User: The target is a bacterial DUF3850 domain-containing protein: MNHELKTWPPYYQAIIDGKKRFEIRKNDRCFSIGDVLRLREYDPAKELDPITEKYTGRYCYVRVDYVLSDFLALEEDYVAMSITLIN
The starting antibody Fv, numbered sequentially along each chain, is: VH: EVQLVESGGGVVQPGGSLRLSCAASGFTVSDYYMHWVRQAPGKGLEWVSVIVGEEGYAYYADSVKGRFSISRDDSKNSLYLQMNSLRTEDTALYYCAKDLFLSFLFSFPDDYRMDVWGQGTTVTVSS VL: QSVLTQPPSASGTPGQRVTISCSGSSSNSGRDYVNWYQQLPGTAPKLLIYSNKRRPSGVPDRFSGSKSGTSASLAISGLQSEDEADYYCAAVDDDGLAVFGGGTKLTVL

Co-folded model of the target and the binder:
Amino acid sequence: MNHELKTWPPYYQAIIDGKKRFEIRKNDRCFSIGDVLRLREYDPAKELDPITEKYTGRYCYVRVDYVLSDFLALEEDYVAMSITLIN
Amino acid sequence: EVQLVESGGGVVQPGGSLRLSCAASGFTVSDYYMHWVRQAPGKGLEWVSVIVGEEGYAYYADSVKGRFSISRDDSKNSLYLQMNSLRTEDTALYYCAKDLFLSFLFSFPDDYRMDVWGQGTTVTVSS
Amino acid sequence: QSVLTQPPSASGTPGQRVTISCSGSSSNSGRDYVNWYQQLPGTAPKLLIYSNKRRPSGVPDRFSGSKSGTSASLAISGLQSEDEADYYCAAVDDDGLAVFGGGTKLTVL
Repeated sequence: MNHELKTWPPYYQAIIDGKKRFEIRKNDRCFSIGDVLRLREYDPAKELDPITEKYTGRYCYVRVDYVLSDFLALEEDYVAMSITLIN
Repeated sequence: EVQLVESGGGVVQPGGSLRLSCAASGFTVSDYYMHWVRQAPGKGLEWVSVIVGEEGYAYYADSVKGRFSISRDDSKNSLYLQMNSLRTEDTALYYCAKDLFLSFLFSFPDDYRMDVWGQGTTVTVSS
Repeated sequence: QSVLTQPPSASGTPGQRVTISCSGSSSNSGRDYVNWYQQLPGTAPKLLIYSNKRRPSGVPDRFSGSKSGTSASLAISGLQSEDEADYYCAAVDDDGLAVFGGGTKLTVL
């Protein structure tokens, strides 16, 4: 299953640098192990473009390798996912 | 004890500049989302700005973009708001606020929980 | 341009239940967490409800929150004179930036 997600620039950079190897998101898409996330860099400081909106044009793909849900210390309705860059 | 203390408010003419300070204790400001929120006399709360991450990435409400600049000095554990080209509608009590969430947890924030606020500092823009 | 609309005022008598509404969309993507802040006269705001319905430690259980679609509600049961305050809903917009409602002044008669 493929999902598209907005990612603020500093976190996008940390992911592509291999420093941030997890995602914590509201589980509104039923994320599962083996899912592919298309993480699109989204900059709220960018001037709104009628075609690209506030997306910078950078994106990456990550695979969901593990899913943590229904854990007391994790915010309800959220999941934590371990992610690996695909390329 | 977690505390925030704002200072630097005052009276300025339209077009003037002012720098607000927010001294933090009991936590490290660079670890959290940090906010400025203002309240015009007799009016409601208006979010102004957030600063995030180790590099100090900053975002602003449309009403202040291009005029205000949020920053922090990690060596003084302090947050700042530089306000330029001030207008009468910028007259307000200015609060700094600490978010509950560590700035590195979410790649896209969808819930802010401003759990600690200062007492505010008053800015009056009048001729 | 996210807008959260609250009634400008609400009132009740001690012991009654009062609800304060917050309507409007802060997100086009279905982001719908609503928080509530209480501001007692002359004081800074205090986080009262988060994630639509949850209470921070120290907030009495007579405060409750709910959300259905784009409509959120704060309910105060067993109304007390110290509940007289301004109440603000808050959410996060499609850019990831905070938005406050216009506020509701609650009067306890």
How does it sit?

Reply: Heavy-chain CDR-H3 lies across target W8, Y11, I24 and Y78, while CDR-H2 and light-chain CDR-L3 also meet W8. Salt bridges reach target K54, E75 and E76. All structures and binding outcomes here are computed, not measured.

User: Tell me whether heavy-chain Y59W + S107Q + light-chain D32E binds better or worse. Y59 rests on target W8, P44 and A45; S107 hydrogen-bonds to W8, K20 and E23; D32 grazes K26.

Reply: Far worse, by prediction, with no reliable pose. Larger side chains may crowd the interface, but no single swap can be blamed.

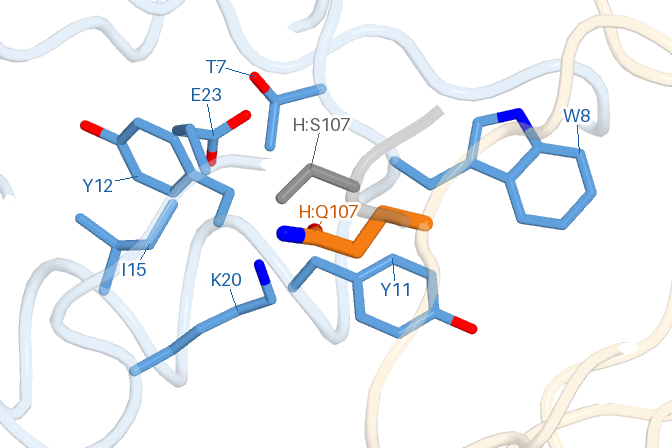
Heavy-chain S107Q laid onto the earlier pose near target W8, K20 and E23, with the old side chain gray, the new orange and the target blue. The close-ups each come from a single predicted structure, whose polar contacts are dashed; the text goes by what most predictions agree on, which may be fewer bonds.

User: Evaluate heavy-chain L100V + D110I. L100 has no steady contact; D110 hydrogen-bonds to target Y78.

Reply: It probably outperforms the parent sequence, and replaces it. I110 packs against target R25, K26 and Y78, whose long side chains and ring plausibly suit a hydrophobic partner. V100 makes no steady contact, though it may contribute.

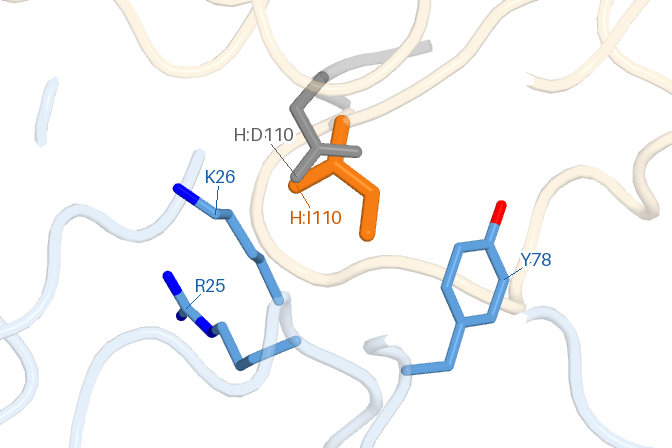
Heavy-chain D110I with target R25, K26 and Y78.

User: What does heavy-chain Y59S + F108S do? Both rings touch target W8; Y59 also covers P44 and A45, and F108 covers K6 and Y42.

Reply: It greatly weakens predicted binding. Each serine retains only W8, suggesting too much packing is lost at once.

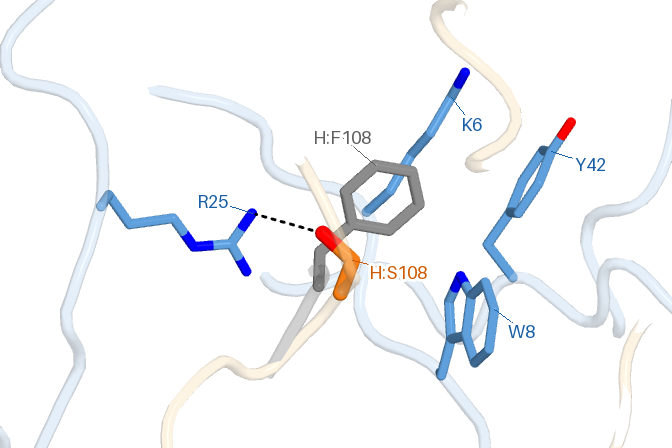
Heavy-chain F108S with target K6, W8 and Y42.

User: Is heavy-chain D111E better or worse? D111 hydrogen-bonds to target Y78.

Reply: Neither; predicted binding looks about equal. The longer acid keeps that bond, so either length seems to fit.

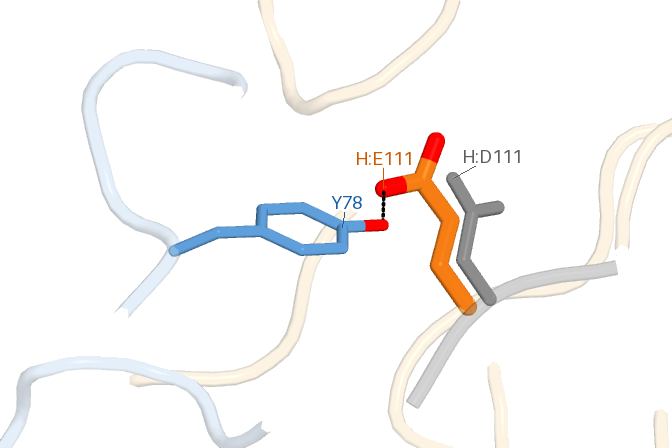
Heavy-chain D111E with target Y78.

User: Evaluate heavy-chain F104Y + light-chain Y33T. F104 touches target F22 and bonds to K20 through its backbone; Y33 lies against K26 and Y78 and bonds to E76's backbone.

Reply: It probably matches the parent sequence. Y104 keeps the backbone bond but leaves F22. T33 hydrogen-bonds to target K26, perhaps offsetting the lost ring.

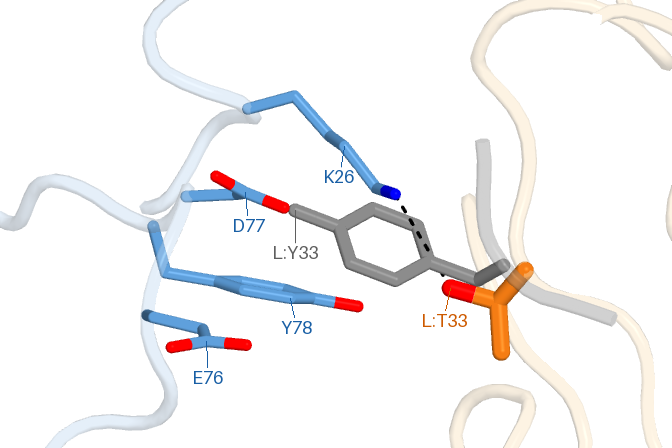
Light-chain Y33T with target K26, E76 and Y78.

User: What does heavy-chain F101M + P109W + light-chain G96Y do? F101 brushes target Y78, P109 sits on W8, and G96 skims W8.

Reply: Predicted binding falls sharply, and no dependable pose emerges. Two large rings may overfill the space around W8, or replacing proline and glycine may distort the loops.

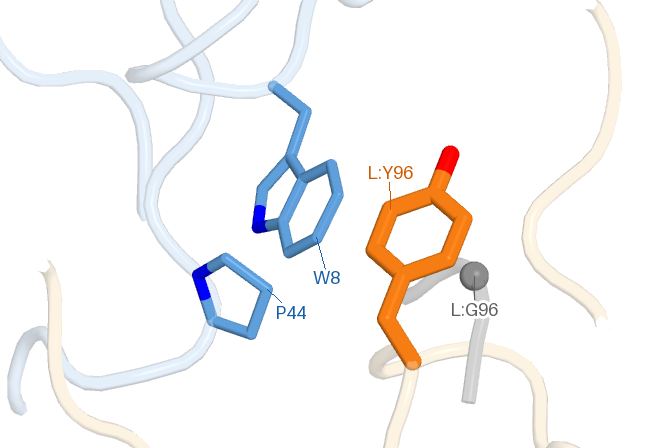
Light-chain G96Y with target W8 and P44.

User: Is light-chain Y33N + L97V better or worse? Y33 still meets target K26, E76 and Y78; L97 packs against W8 and P44.

Reply: Much worse in the model. N33 hydrogen-bonds to target K26 and Y78, while V97 loses steady contact. Since a small polar residue at 33 is tolerated in an earlier round, the shortened 97 is the likelier cause, though it isn't isolated.

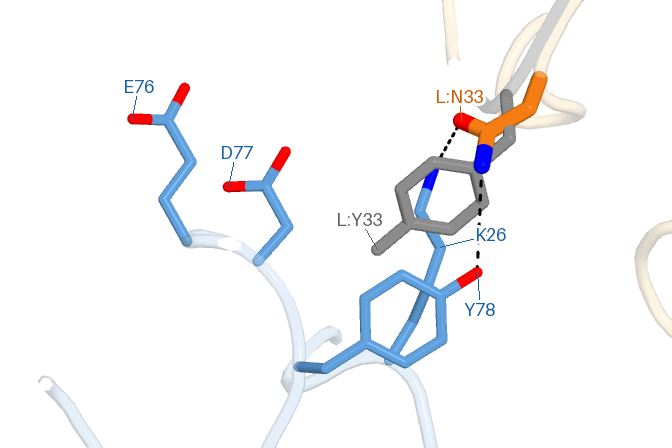
Light-chain Y33N with target K26 and Y78.

User: Evaluate heavy-chain S107G + light-chain S51A. S107 bonds backbone to backbone with target W8 and also hydrogen-bonds to E23; S51 bonds to E75.

Reply: It probably ties with the parent sequence. The E23 and E75 bonds go, but G107 keeps the W8 bond, suggesting the backbone matters more here than the hydroxyl.

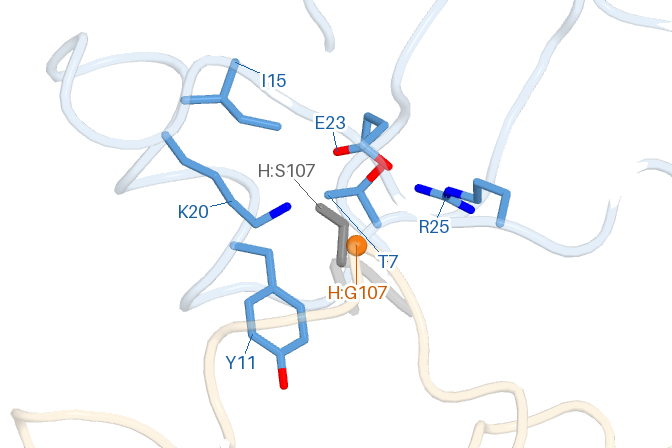
Heavy-chain S107G with target Y11, K20 and E23.

User: What does heavy-chain F108D + Y112W do? F108 covers target K6, W8 and Y42; Y112 only grazes W8.

Reply: Nothing notable; predicted binding holds steady. D108 touches target K6 and hydrogen-bonds to W8, while W112 packs against W8, possibly compensating for the missing phenyl ring.

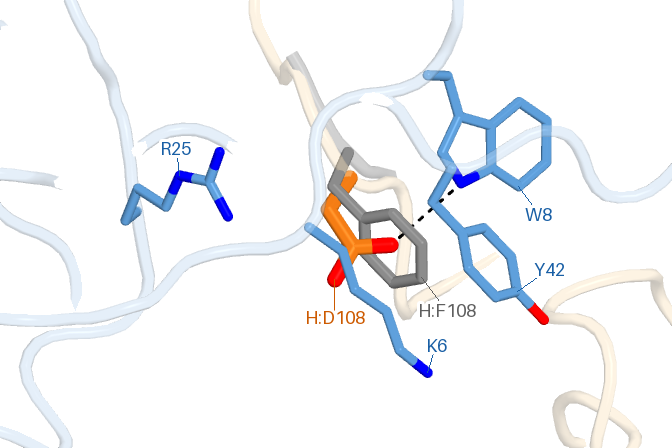
Heavy-chain F108D with target K6, W8 and Y42.

User: Is heavy-chain L105F + S107Y + light-chain K53G better or worse? L105 contacts target K20 and I24, S107 bonds to W8 and E23, and K53 salt-bridges to E76.

Reply: Far worse, by prediction, without a trustworthy pose. Bulk at 107 again accompanies a collapse, hinting at limited room, but the other swaps could be responsible.

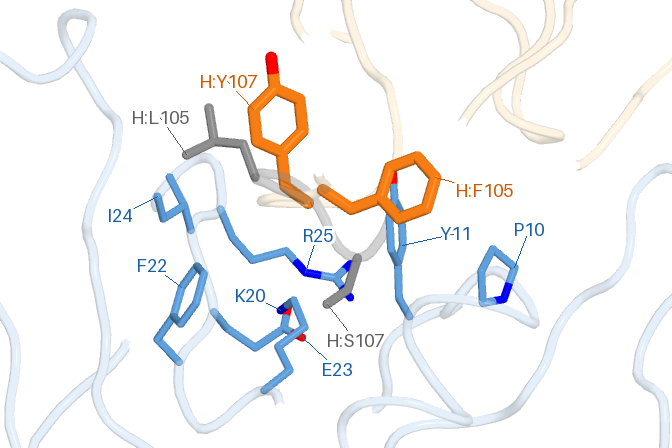
Heavy-chain S107Y + L105F with target K20, E23 and I24.

User: Evaluate heavy-chain G53A + D111E + Y112F. G53 lacks steady contact, D111 bonds to target Y78, and Y112 brushes W8.

Reply: It probably beats the parent sequence, and is carried forward. These positions keep the same contacts, while heavy-chain S107 regains target Y11 and K20. D111E alone looks neutral, so the gain presumably involves A53 or F112, perhaps through loop shape.

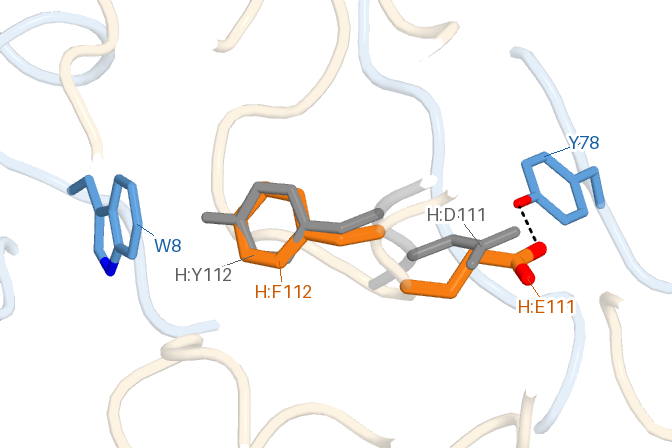
Heavy-chain D111E + Y112F with target W8 and Y78.

User: What does light-chain Y33F do? Y33 now rests against target K26, D77 and Y78.

Reply: Predicted binding barely moves. F33 keeps that packing, so the hydroxyl appears dispensable.

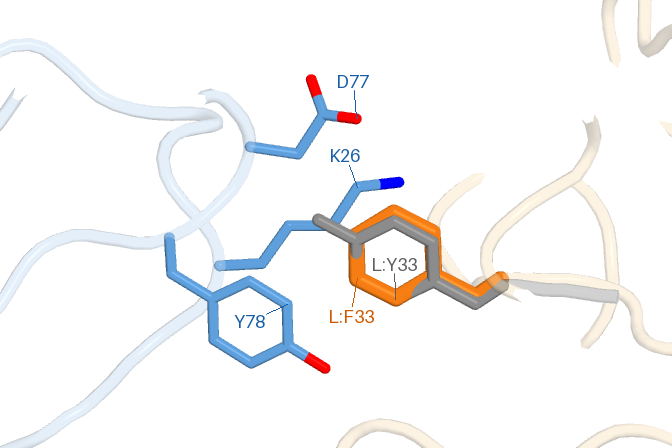
Light-chain Y33F with target K26, D77 and Y78.

User: Is heavy-chain I110Q better or worse? I110 packs against target R25, K26 and Y78.

Reply: Neither, in the model. Q110 still touches target K26 and hydrogen-bonds to its backbone and to D28. Polar bonds can apparently replace some hydrophobic packing here.

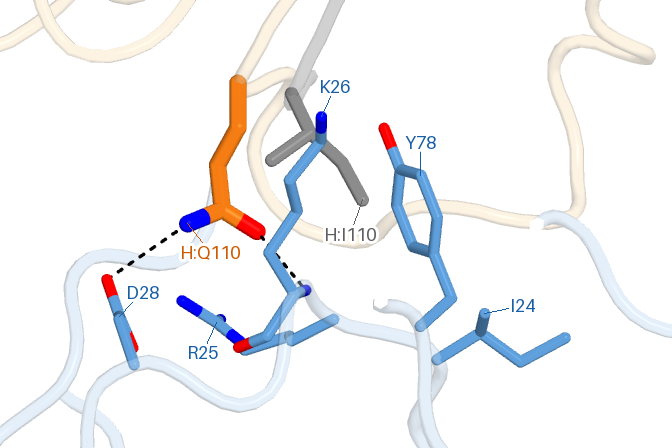
Heavy-chain I110Q with target K26, D28 and Y78.

User: Evaluate heavy-chain Y57M. Y57 leans on target P10.

Reply: It probably matches the parent sequence. M57 also covers P10, which seems to need only a nonpolar surface.

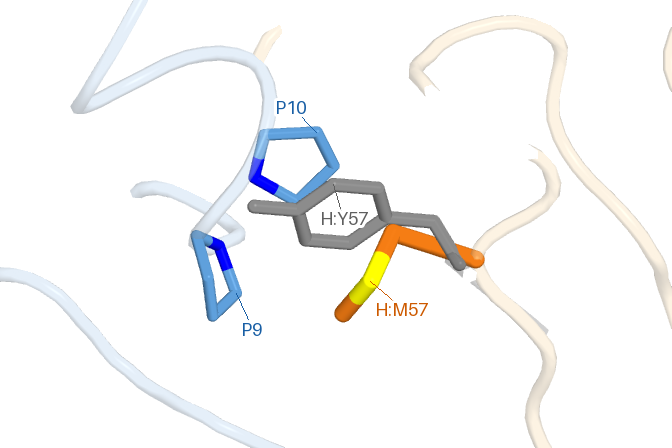
Heavy-chain Y57M with target P9 and P10.

User: What does heavy-chain F106L + light-chain Y33F do? F106 spans target I24 and Y78; Y33 meets K26, D77 and Y78.

Reply: Expected binding holds steady. F33 preserves its packing, and L106 keeps I24 but loses Y78, which other residues may cover well enough.

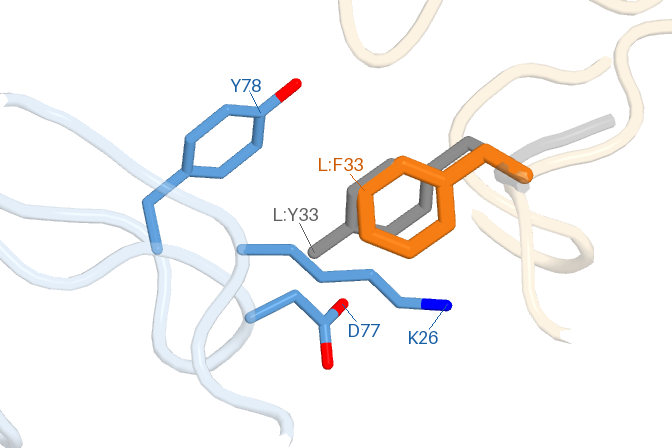
Light-chain Y33F with target K26, D77 and Y78.

User: Is light-chain S51D better or worse? S51 now only skims target E75.

Reply: Predicted binding looks about equal. D51 forms a salt bridge with target K26 but sits near the like charge of E75, so attraction and repulsion may cancel.

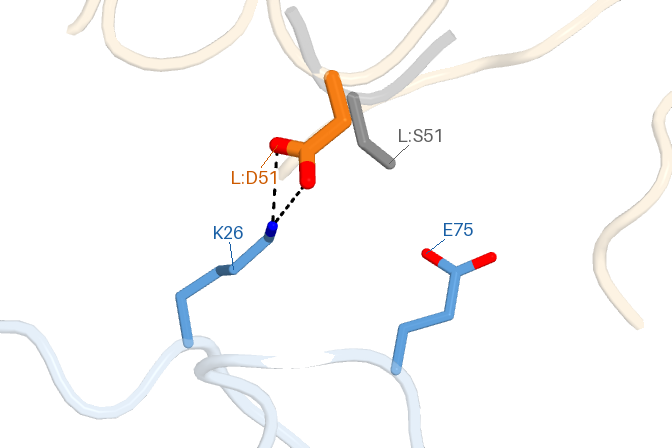
Light-chain S51D with target K26 and E75.

User: Evaluate light-chain V92L. V92, in CDR-L3, has no steady target contact.

Reply: It probably outperforms the parent sequence, and is kept. L92 has no steady contact either. Heavy-chain A53 now touches target P10 and light-chain R54 loses a salt bridge to E75, but these shifts don't clearly explain the gain.

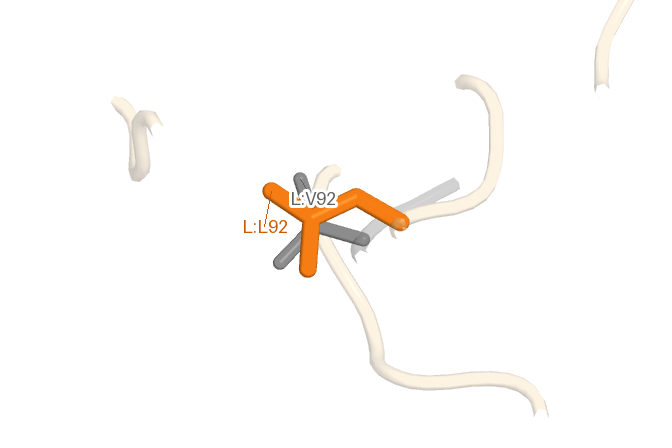
Light-chain V92L, with no target residue close enough to draw.

User: Which design is best overall?

Reply: That one, with heavy-chain G53A + L100V + D110I + D111E + Y112F + light-chain V92L. It is predicted to bind far better than the start, with a confidently modelled interface.
Its sequence is: VH: EVQLVESGGGVVQPGGSLRLSCAASGFTVSDYYMHWVRQAPGKGLEWVSVIVAEEGYAYYADSVKGRFSISRDDSKNSLYLQMNSLRTEDTALYYCAKDVFLSFLFSFPIEFRMDVWGQGTTVTVSS VL: QSVLTQPPSASGTPGQRVTISCSGSSSNSGRDYVNWYQQLPGTAPKLLIYSNKRRPSGVPDRFSGSKSGTSASLAISGLQSEDEADYYCAALDDDGLAVFGGGTKLTVL

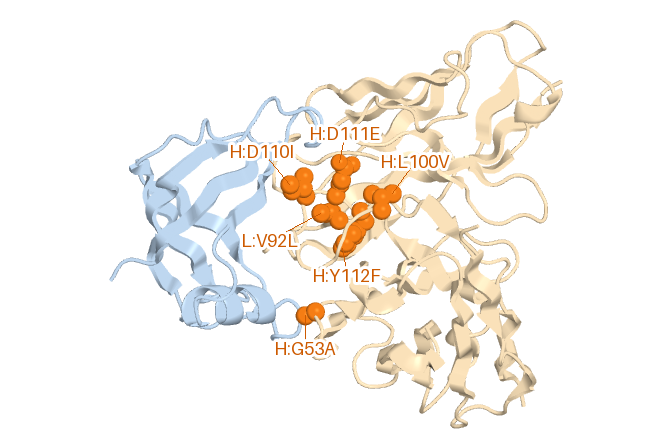
The final complex, with the target pale blue, the binder pale orange and side chains differing from the start as orange spheres.

User: What does this target want from a binder?

Reply: The predictions favor enclosing target W8 and P44, with an aromatic at heavy-chain 59 and leucine at light-chain 97. They favor a small residue at heavy-chain 107, whose backbone bonds to W8. Heavy-chain 105 and 106 supply hydrophobic cover for target I24. Near target K26 and Y78, isoleucine or glutamine suits heavy-chain 110, and either acid suits 111. Heavy-chain R113 and light-chain R54 and D95 complement target E75, E76 and K54. Modest swaps with little direct contact are also worth exploring.

The predictions disfavor stripping both rings from heavy-chain 59 and 108, shrinking light-chain 33 and 97 together, and adding bulk at heavy-chain 107 or 109 or light-chain 96, though each warning comes from combined swaps.